The target is isopentenyl-diphosphate delta-isomerase from Eubacteriales.

Target sequence: MELWDLLDSQARKTGRTMVRGRPIPSGTFHLVVHIWVKNKRGQYLIQKRAKTVQTMVGLWAITGGSVMAGEESLDAAVRETNEELGLHTMPSQFELVQRLKRRQNFTDIYLLHDKIDVSRLELQKEEVEEVMWASSDKIMKMVREGEFYNYGHEYFRLMFSC

Starting minibinder: SVDYLRDALRYNRQSFEGLKFIAQQAIRQAIREARSERFRAEAQEILDFVNETDNSEELVEAAMDFIFAYREEEEEERRRRR

Predicted starting complex, target first:
């Protein structure tokens, strides 16, 4: 079973853990990472969720996942990127753009610049059906049409201004 | 209904607003039918959050929390009738 560290309202580990899939105890949070890969043409690598995922099958989204118990944010960003895309990234390649505080989680948004050789991707087919490069305009159109995860207006404003 | 919401969360063929509406309808119906004040208060808190969110991750998470609470309430009601 996947375990999460429970965090306080300042994103500090409380020393308690929980099992993924249970309600998060009141006053505590978990940590999520999002990874945006940007190429020199200003496009972003997006992925289509596989048919075997639990929710939102076939919806387009960004690379991401939960930070596991005992991990730090950057470790999880590296792990999720390498696992889902078959890349071999190093922590120094990731720029933390922003930490967002949500109702039940903190979300760390990372930017990974395009020195990555995406021609050698090895997708984790249990989670990722396919990938493509998409401009911000295409992503926003997909959001309006229900084809891409809607991360929220302020989220997209933040991402597409950096 | 809860079953319709669960299917929509898995295979979402709706816009964000469509999925949000399905969640709202399921939660509102559960609130109207609730026999437990604890469950009614919990469902209302989730509904209030669903009404405010513009984020798919938050919506899916909240809707899954609701489904979990609803199924627990159904189990407790069955136990009380035995």
């Amino acid at each position: 079973m996947e375990l999460w560290d429970l965090l306080d309202s300042q994103a500090r580990k409380t020393g308690r853990t929980m099992v993924r899939g249970r309600p998060i105890p009141s006053g505590t949070f978990h940590l999520v990472v999002h990874i945006w890969v940007k190429n020199k043409r200003g496009q972003y690598l997006i992925q289509k969720r596989a048919k075997t995922v639990q929710t939102m099958v076939g919806l387009w989204a960004i690379t991401g996942g939960s930070v596991m118990a005992g991990e730090e944010s950057l470790d999880a960003a590296v792990r999720e990127t390498n696992e889902e895309l078959g890349l071999h990234t190093m922590p120094s390649q990731f720029e933390l753009v922003q930490r967002l505080k949500r109702r039940q989680n903190f979300t760390d948004i990372y930017l990974l610049h395009d020195k990555i050789d995406v021609s050698r991707l090895e997708l984790q087919k249990e989670e990722v059906e396919e990938v493509m490069w998409a401009s911000s305009d295409k992503i926003m159109k997909m959001v309006r049409e229900g084809e891409f995860y809607n991360y929220g207006h302020e989220y997209f404003r933040l991402m597409f201004s950096c | 209904s809860v079953d319709y919401l669960r299917d929509a969360l898995r295979y979402n063929r709706q816009s964000f607003e469509g999925l949000k509406f399905i969640a709202q309808q399921a939660i509102r119906q559960a609130i109207r039918e609730a026999r437990s004040e604890r469950f009614r208060a919990e469902a209302q808190e989730i509904l209030d959050f669903v009404n405010e969110t513009d984020n798919s991750e938050e919506l899916v998470e909240a809707a899954m929390d609701f489904i979990f609470a609803y199924r627990e309430e159904e189990e407790e009601e069955r136990r009380r009738r035995r």

All structures and outcomes here were computed, and none has been tested by experiment.

The first variant was N55H+F68Y. The binder's Asn55, in a loop, lay against target Tyr151 and hydrogen bonded to its backbone, while Phe68, on helix 4, rested on target Pro23. The variant ranked worse, so the starting design remained the baseline. Tyr68 stayed on the proline, and His55 hydrogen bonded to target Arg102 instead of Tyr151. Binder Asp54 also lost a bond to the backbone of target His153, so one new bond may not have made up for two lost.

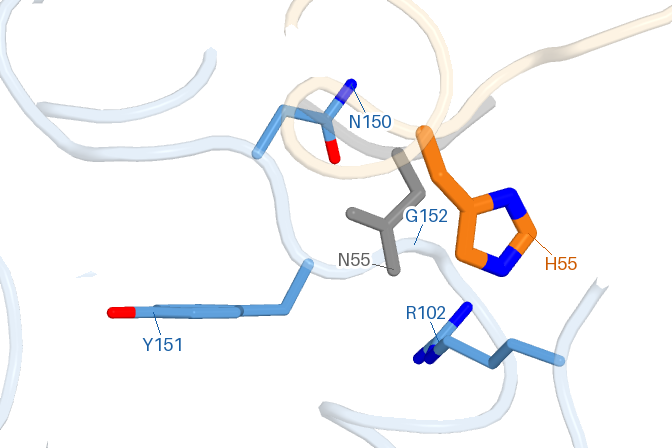
N55H beside target Arg102, Asn150, Tyr151 and Gly152, with the old side chain in gray, the new one in orange and target residues in blue. Throughout, dashed lines are the polar contacts of just the one model drawn; the text goes by what most predictions agree on, which may be fewer bonds.

Q14V+S15Y changed two loop residues that only grazed target Gly146. The pair was predicted to be deleterious. Val14 made no lasting contact and Tyr15 reached little more than serine had, so the added hydrophobic surface probably had nothing to settle against.

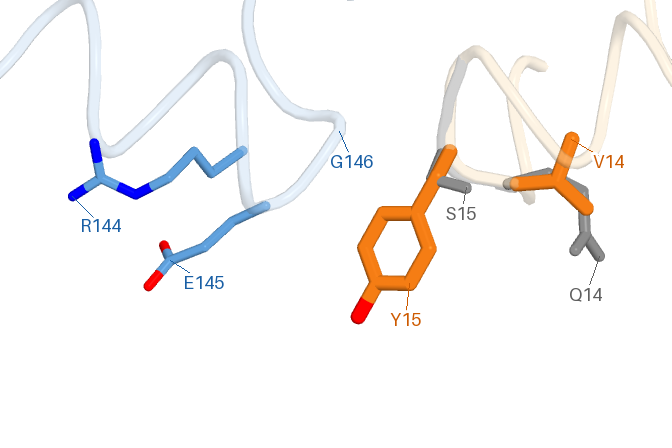
Q14V+S15Y near target Arg144, Glu145 and Gly146.

In N12S+E61V, the binder's loop residue Asn12 had leaned on target Met56, and Glu61, on helix 4, had brushed target His30, Gln104 and Asn105. This ranked far worse, and the binder could no longer be placed reliably. Valine may be a poor fit for such polar surroundings, though the shorter residue at 12 could also be responsible.

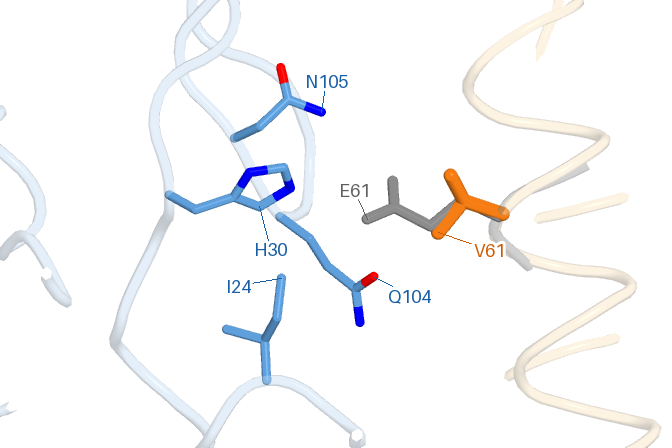
E61V, overlaid on the baseline pose, with target Ile24, His30, Gln104 and Asn105.

N12Y+D65N replaced the same asparagine on target Met56, along with binder Asp65, a helix 4 residue hydrogen bonded to target Gln104. The predicted effect was neutral, and the baseline stayed. Tyr12 covered target Met56 and Leu59, Asn65 traded its bond for contact with target Pro23, and binder Glu52 gained a salt bridge to target Arg103. Asp54 again lost its bond, and the gains and losses may have canceled.

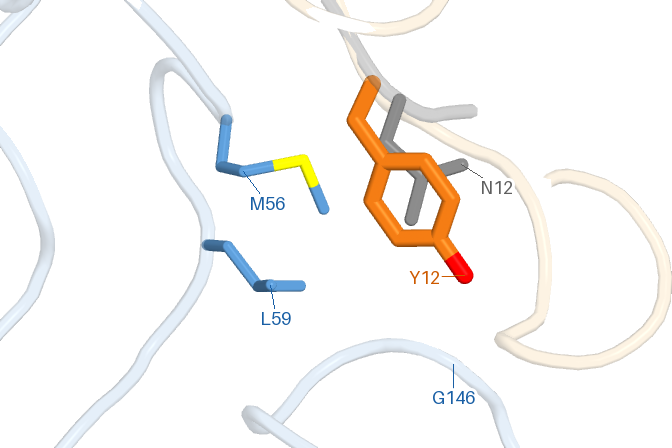
N12Y with target Met56, Leu59 and Gly146.

Next came S56Q+F68N. The binder's Ser56, at the start of helix 4, sat against target Tyr149 and Asn150 and hydrogen bonded to the latter's backbone; Phe68 lay on target Pro23. The variant ranked far better and became the baseline. Gln56 kept the serine's contacts, while Asn68 fitted against target Arg22 and Pro23 and bonded to the backbone of Gly21. Between them, binder Val60 reached target Tyr149 and binder Met64 reached target Thr55. A small amide can satisfy an exposed loop backbone as phenylalanine cannot, which may have helped seat the helix, but neither mutation was tested alone.

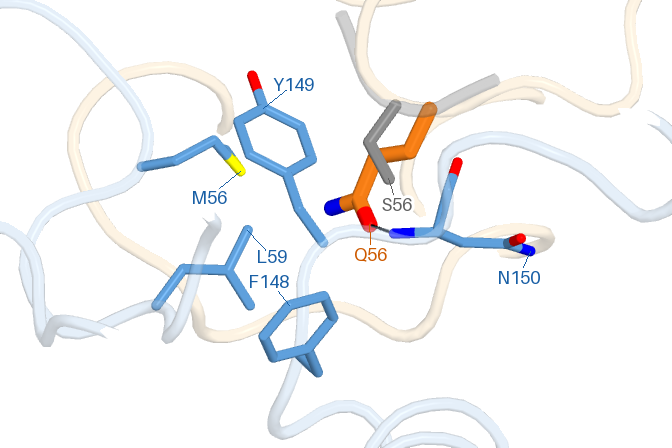
S56Q among target Met56, Leu59, Phe148, Tyr149 and Asn150.

L9E+E72V altered Leu9 on helix 1, whose main chain hydrogen bonded to that of target Met56, and Glu72 on helix 4, which touched target Pro23. The predicted effect was strongly deleterious. Neither new residue held a contact, and binder Arg10 lost its bonds to the backbone of target Lys51, Val53 and Met56. Despite a few new contacts elsewhere, the binder seems to have lost much of its hold on that loop.

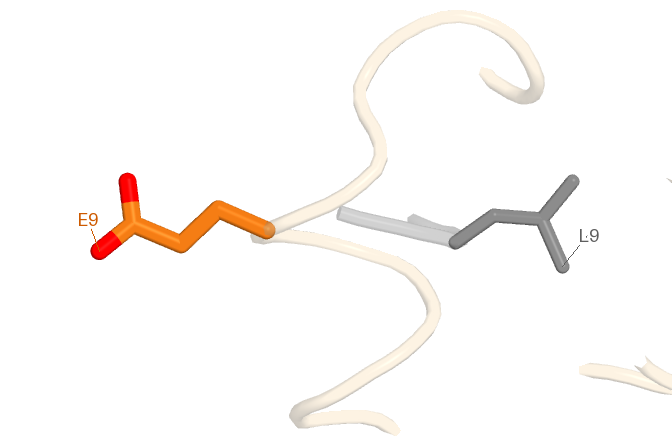
L9E, with the baseline binder overlaid on the variant's pose and no target residue near enough to draw.

With E57I+N68Q, two polar positions on helix 4 changed. Glu57 had lain against target Tyr149 and Tyr151, with a hydrogen bond to His34 and a salt bridge to Arg102, and binder Asn68 had bonded to target Gly21. The result ranked worse. Ile57 kept the tyrosine contacts but could make neither polar interaction, and Gln68 hardly reached target Pro23. Charge probably mattered at 57, and side chain length at 68.

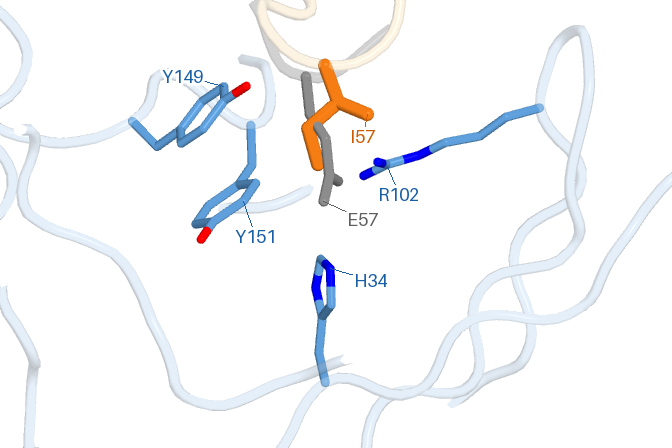
E57I with target His34, Arg102, Tyr149 and Tyr151.

Q56H+N68F put rings in place of binder Gln56, on target Tyr149 and Asn150, and binder Asn68, on the loop from target Gly21 to Pro23. It ranked far below the baseline. His56 kept the glutamine's contacts and added target Leu59, but Phe68 touched only Pro23, and the recently gained contacts of binder Val60 and Met64 disappeared. That points toward Asn68 as important to the earlier gain, although the histidine may have done harm too.

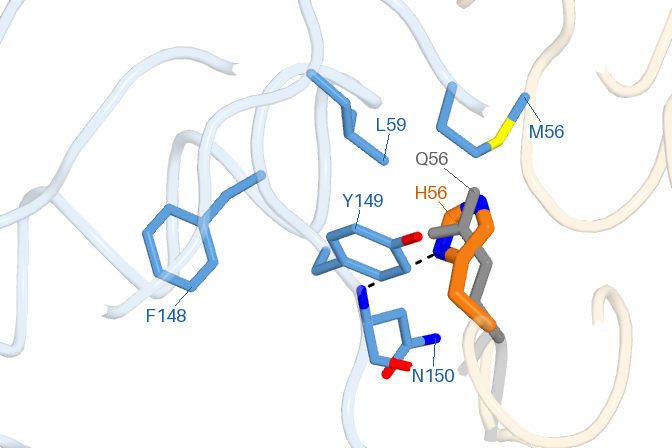
Q56H with target Met56, Leu59, Phe148, Tyr149 and Asn150.

Q56G+D65F removed the side chain lying on target Tyr149 and Asn150 and replaced Asp65, which in this baseline formed a salt bridge with target Arg103 and a bond to the backbone of Ile24. The combination was predicted to be deleterious. Gly56 retained only a main chain bond to target Asn150. Phe65 spread over target Trp4 and Gly21 through Ile24, but the binder lost contacts with target Met56 and Val57. Packing at one edge may have come at the expense of the other, and glycine also tends to destabilize helices.

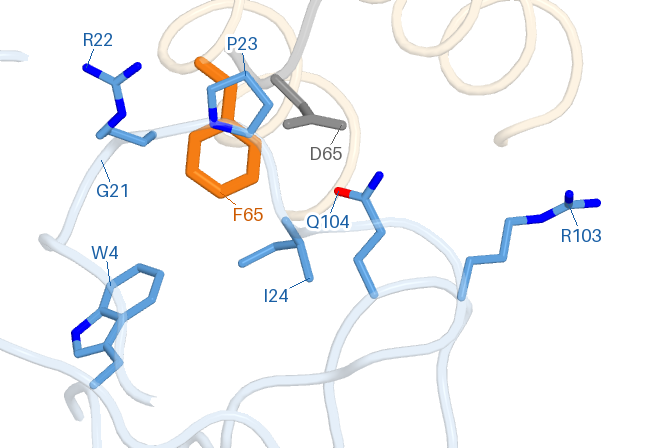
D65F with target Trp4, Gly21 through Ile24, Arg103 and Gln104.

In N55Q+N68L, both outgoing asparagines had bonded to the target's backbone, Asn55 at Tyr151 and Asn68 at Gly21. This variant ranked worse. Gln55 merely touched target Gly152, and Leu68 covered Gly21 through Pro23 without a hydrogen bond. Leucine is close to asparagine in shape, which suggests that filling the space was not enough, though the bond lost at 55 could also account for the drop.

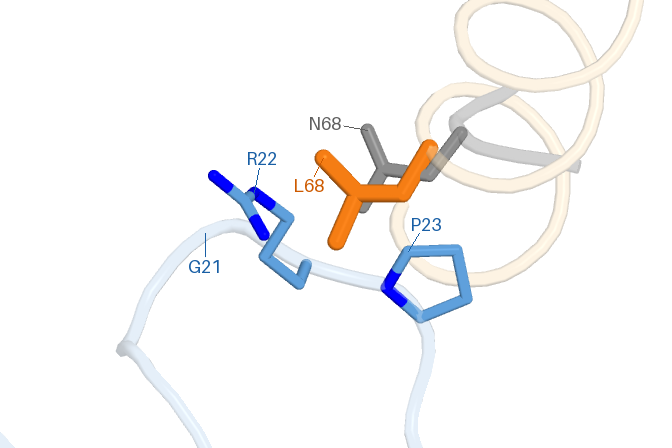
N68L against target Gly21, Arg22 and Pro23.

D54N+E58P changed loop residue Asp54, in only faint contact with target Asn150, Gly152 and His153, and helix 4 residue Glu58, which rested on target Arg102 and bonded to the backbone of Arg103. The prediction was strongly deleterious, with no dependable binding pose. Proline may have distorted the helix, and the pair also removed two negative charges near the target's arginines.

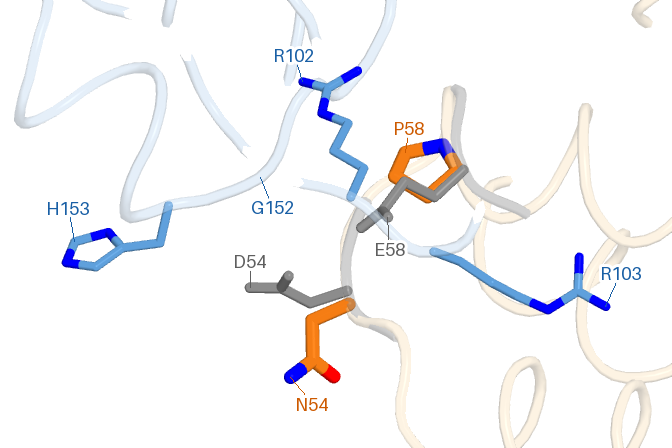
D54N+E58P, overlaid on the baseline pose, with target Arg102, Arg103, Gly152 and His153.

D65E+A69L lengthened the acid paired with target Arg103 and enlarged an alanine, one helical turn later, that skimmed target Pro23. The ranking was essentially unchanged, and neither mutation was kept. Glu65 preserved the salt bridge and touched target Gln104, while Leu69 found no stable partner. A new salt bridge from binder Glu58 to target Arg102 may have offset losses that included the bond from binder Asn68 to target Gly21.

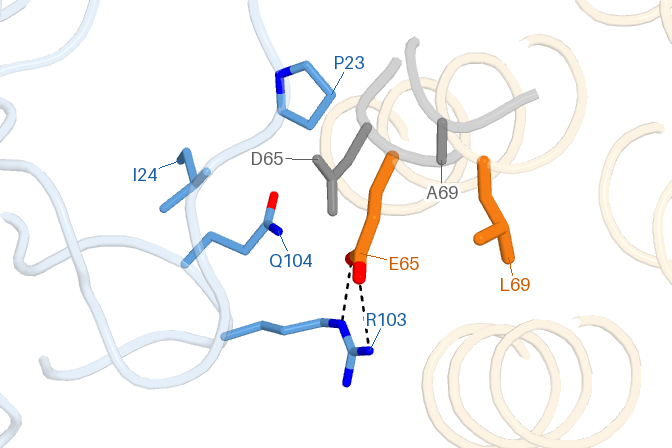
D65E+A69L with target Pro23, Ile24, Arg103 and Gln104.

F49W+D65E changed two residues facing target Arg103: Phe49, which lay against it from helix 3, and Asp65, its salt bridge partner. This was predicted to be neutral and was not carried forward. Trp49 extended to target Gln104, while Glu65 lost the bridge and only grazed that glutamine. Either the bridge was dispensable or the larger ring compensated for it.

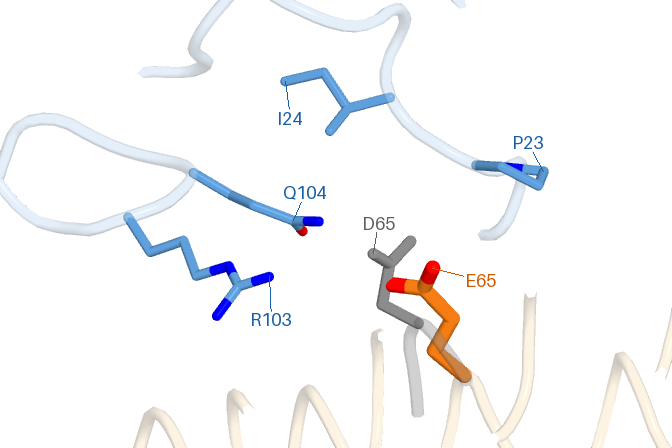
D65E with target Pro23, Ile24, Arg103 and Gln104.

N55Y+E72H replaced the asparagine bonded to the backbone of target Tyr151 and the glutamate on target Pro23. The pair was predicted to be beneficial and became the new baseline. Tyr55 lay across target Asn150, Tyr151 and Gly152 and hydrogen bonded to Arg102, while His72 stayed on Pro23. A main chain bond to target Asn150 shifted from binder Gln56 to Glu57. His55 had also reached Arg102, in a variant that ranked worse, so tyrosine's broader coverage of the loop is the likelier advantage. His72 may have contributed as well.

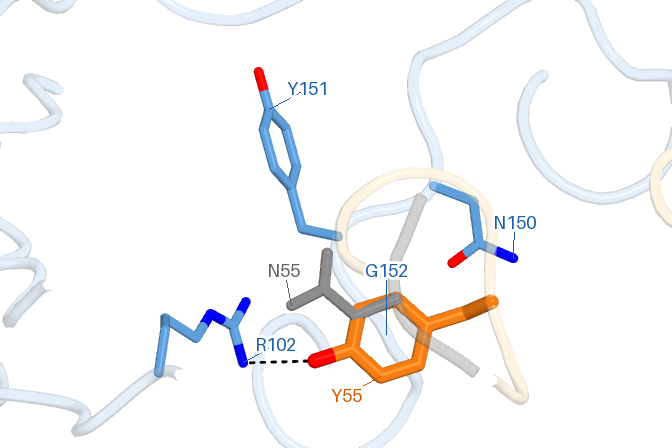
N55Y with target Arg102, Asn150, Tyr151 and Gly152.

In N12V+F49N, binder Asn12 had by then been touching target Met56 and Leu59 and bonding to the backbone of Gly146, while Phe49 still covered target Arg103. The variant ranked far worse and had no convincing pose. Valine's side chain cannot hydrogen bond, and asparagine offers arginine much less flat surface than a ring does. Either loss could have mattered.

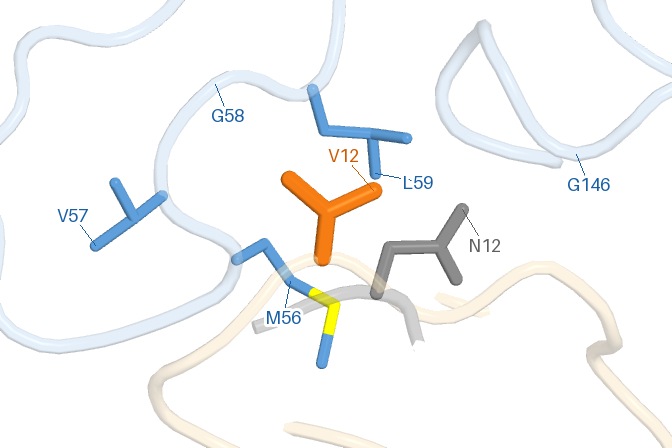
N12V with target Met56 through Leu59 and Gly146.

L9W+E45S changed Leu9, linked by its main chain to target Met56, and Glu45, a helix 3 residue at the fringe of target Ser26. The predicted effect was strongly deleterious, leaving the binder's position uncertain. Those contacts do not explain it, since tryptophan has the same main chain. The leucine may have helped shape the binder itself.

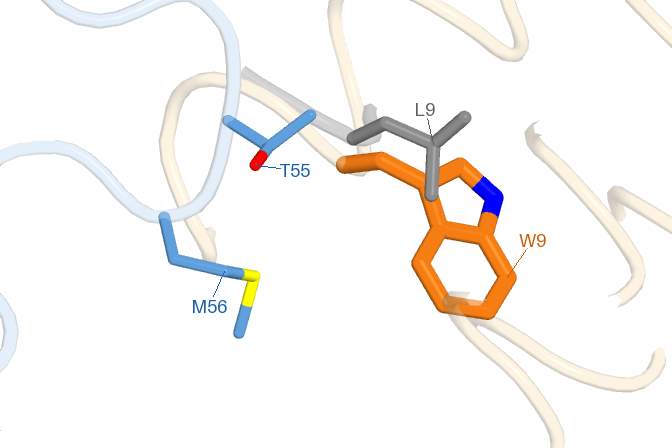
L9W beside target Thr55 and Met56.

L19A+E61G trimmed helix 2 residue Leu19, which scarcely touched target Met56, and Glu61, which hydrogen bonded to target Asn105. It ranked far below the baseline, and no trustworthy complex emerged. Glycine removed that bond and probably loosened helix 4, while alanine may have weakened the binder's own packing.

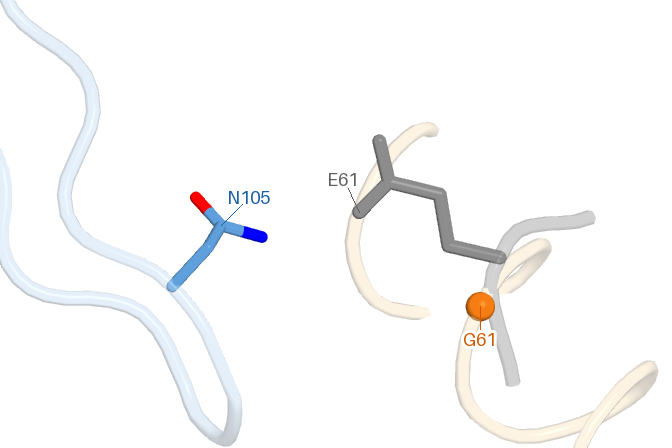
E61G beside target Asn105.

The best design overall was S56Q+F68N+N55Y+E72H, which ranked far better than the start and had a confidently predicted interface.

Final minibinder: SVDYLRDALRYNRQSFEGLKFIAQQAIRQAIREARSERFRAEAQEILDFVNETDYQEELVEAAMDFINAYRHEEEEERRRRR

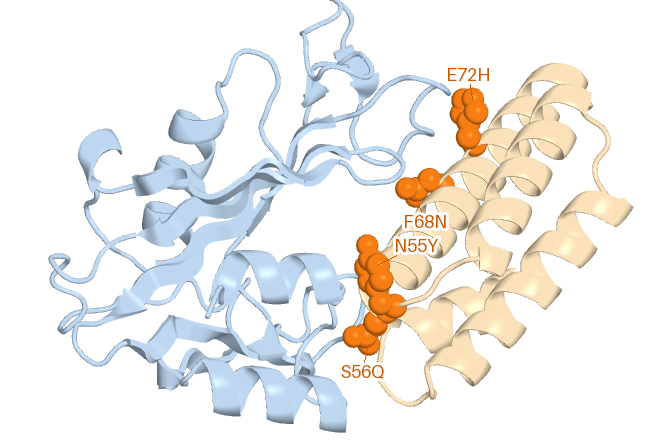
The final complex, with the target in pale blue, the binder in pale orange and side chains that differ from the start as orange spheres.

The predictions favor a binder that lays helix 4 across the target and grips its loops by the backbone. Binder Leu9 through Asn12 held the loop around target Met56 and Val57, and every variant changing Leu9 ranked far worse. On the loop from target Tyr149 to Gly152, the favored set was a broad, hydrogen-bonding aromatic at binder position 55, glutamine at 56 and an acid at 57 to meet target Arg102. Binder Val60 and Met64 supplied hydrophobic packing around target Thr55, and Glu61 a polar partner for target Asn105. Target Arg103 was flanked by a ring at binder position 49 and an acid at 65, where conservative swaps were tolerated. Against target Gly21 through Pro23, the predictions favor a short amide at 68, with histidine at 72.

They disfavor glycine or proline in helix 4, hydrophobic replacements for its acids, larger or nonpolar residues at 68, and serine or valine at 12. Because every variant carried two mutations, these preferences are inferences about individual positions, and the best supported are those that recurred with different partners.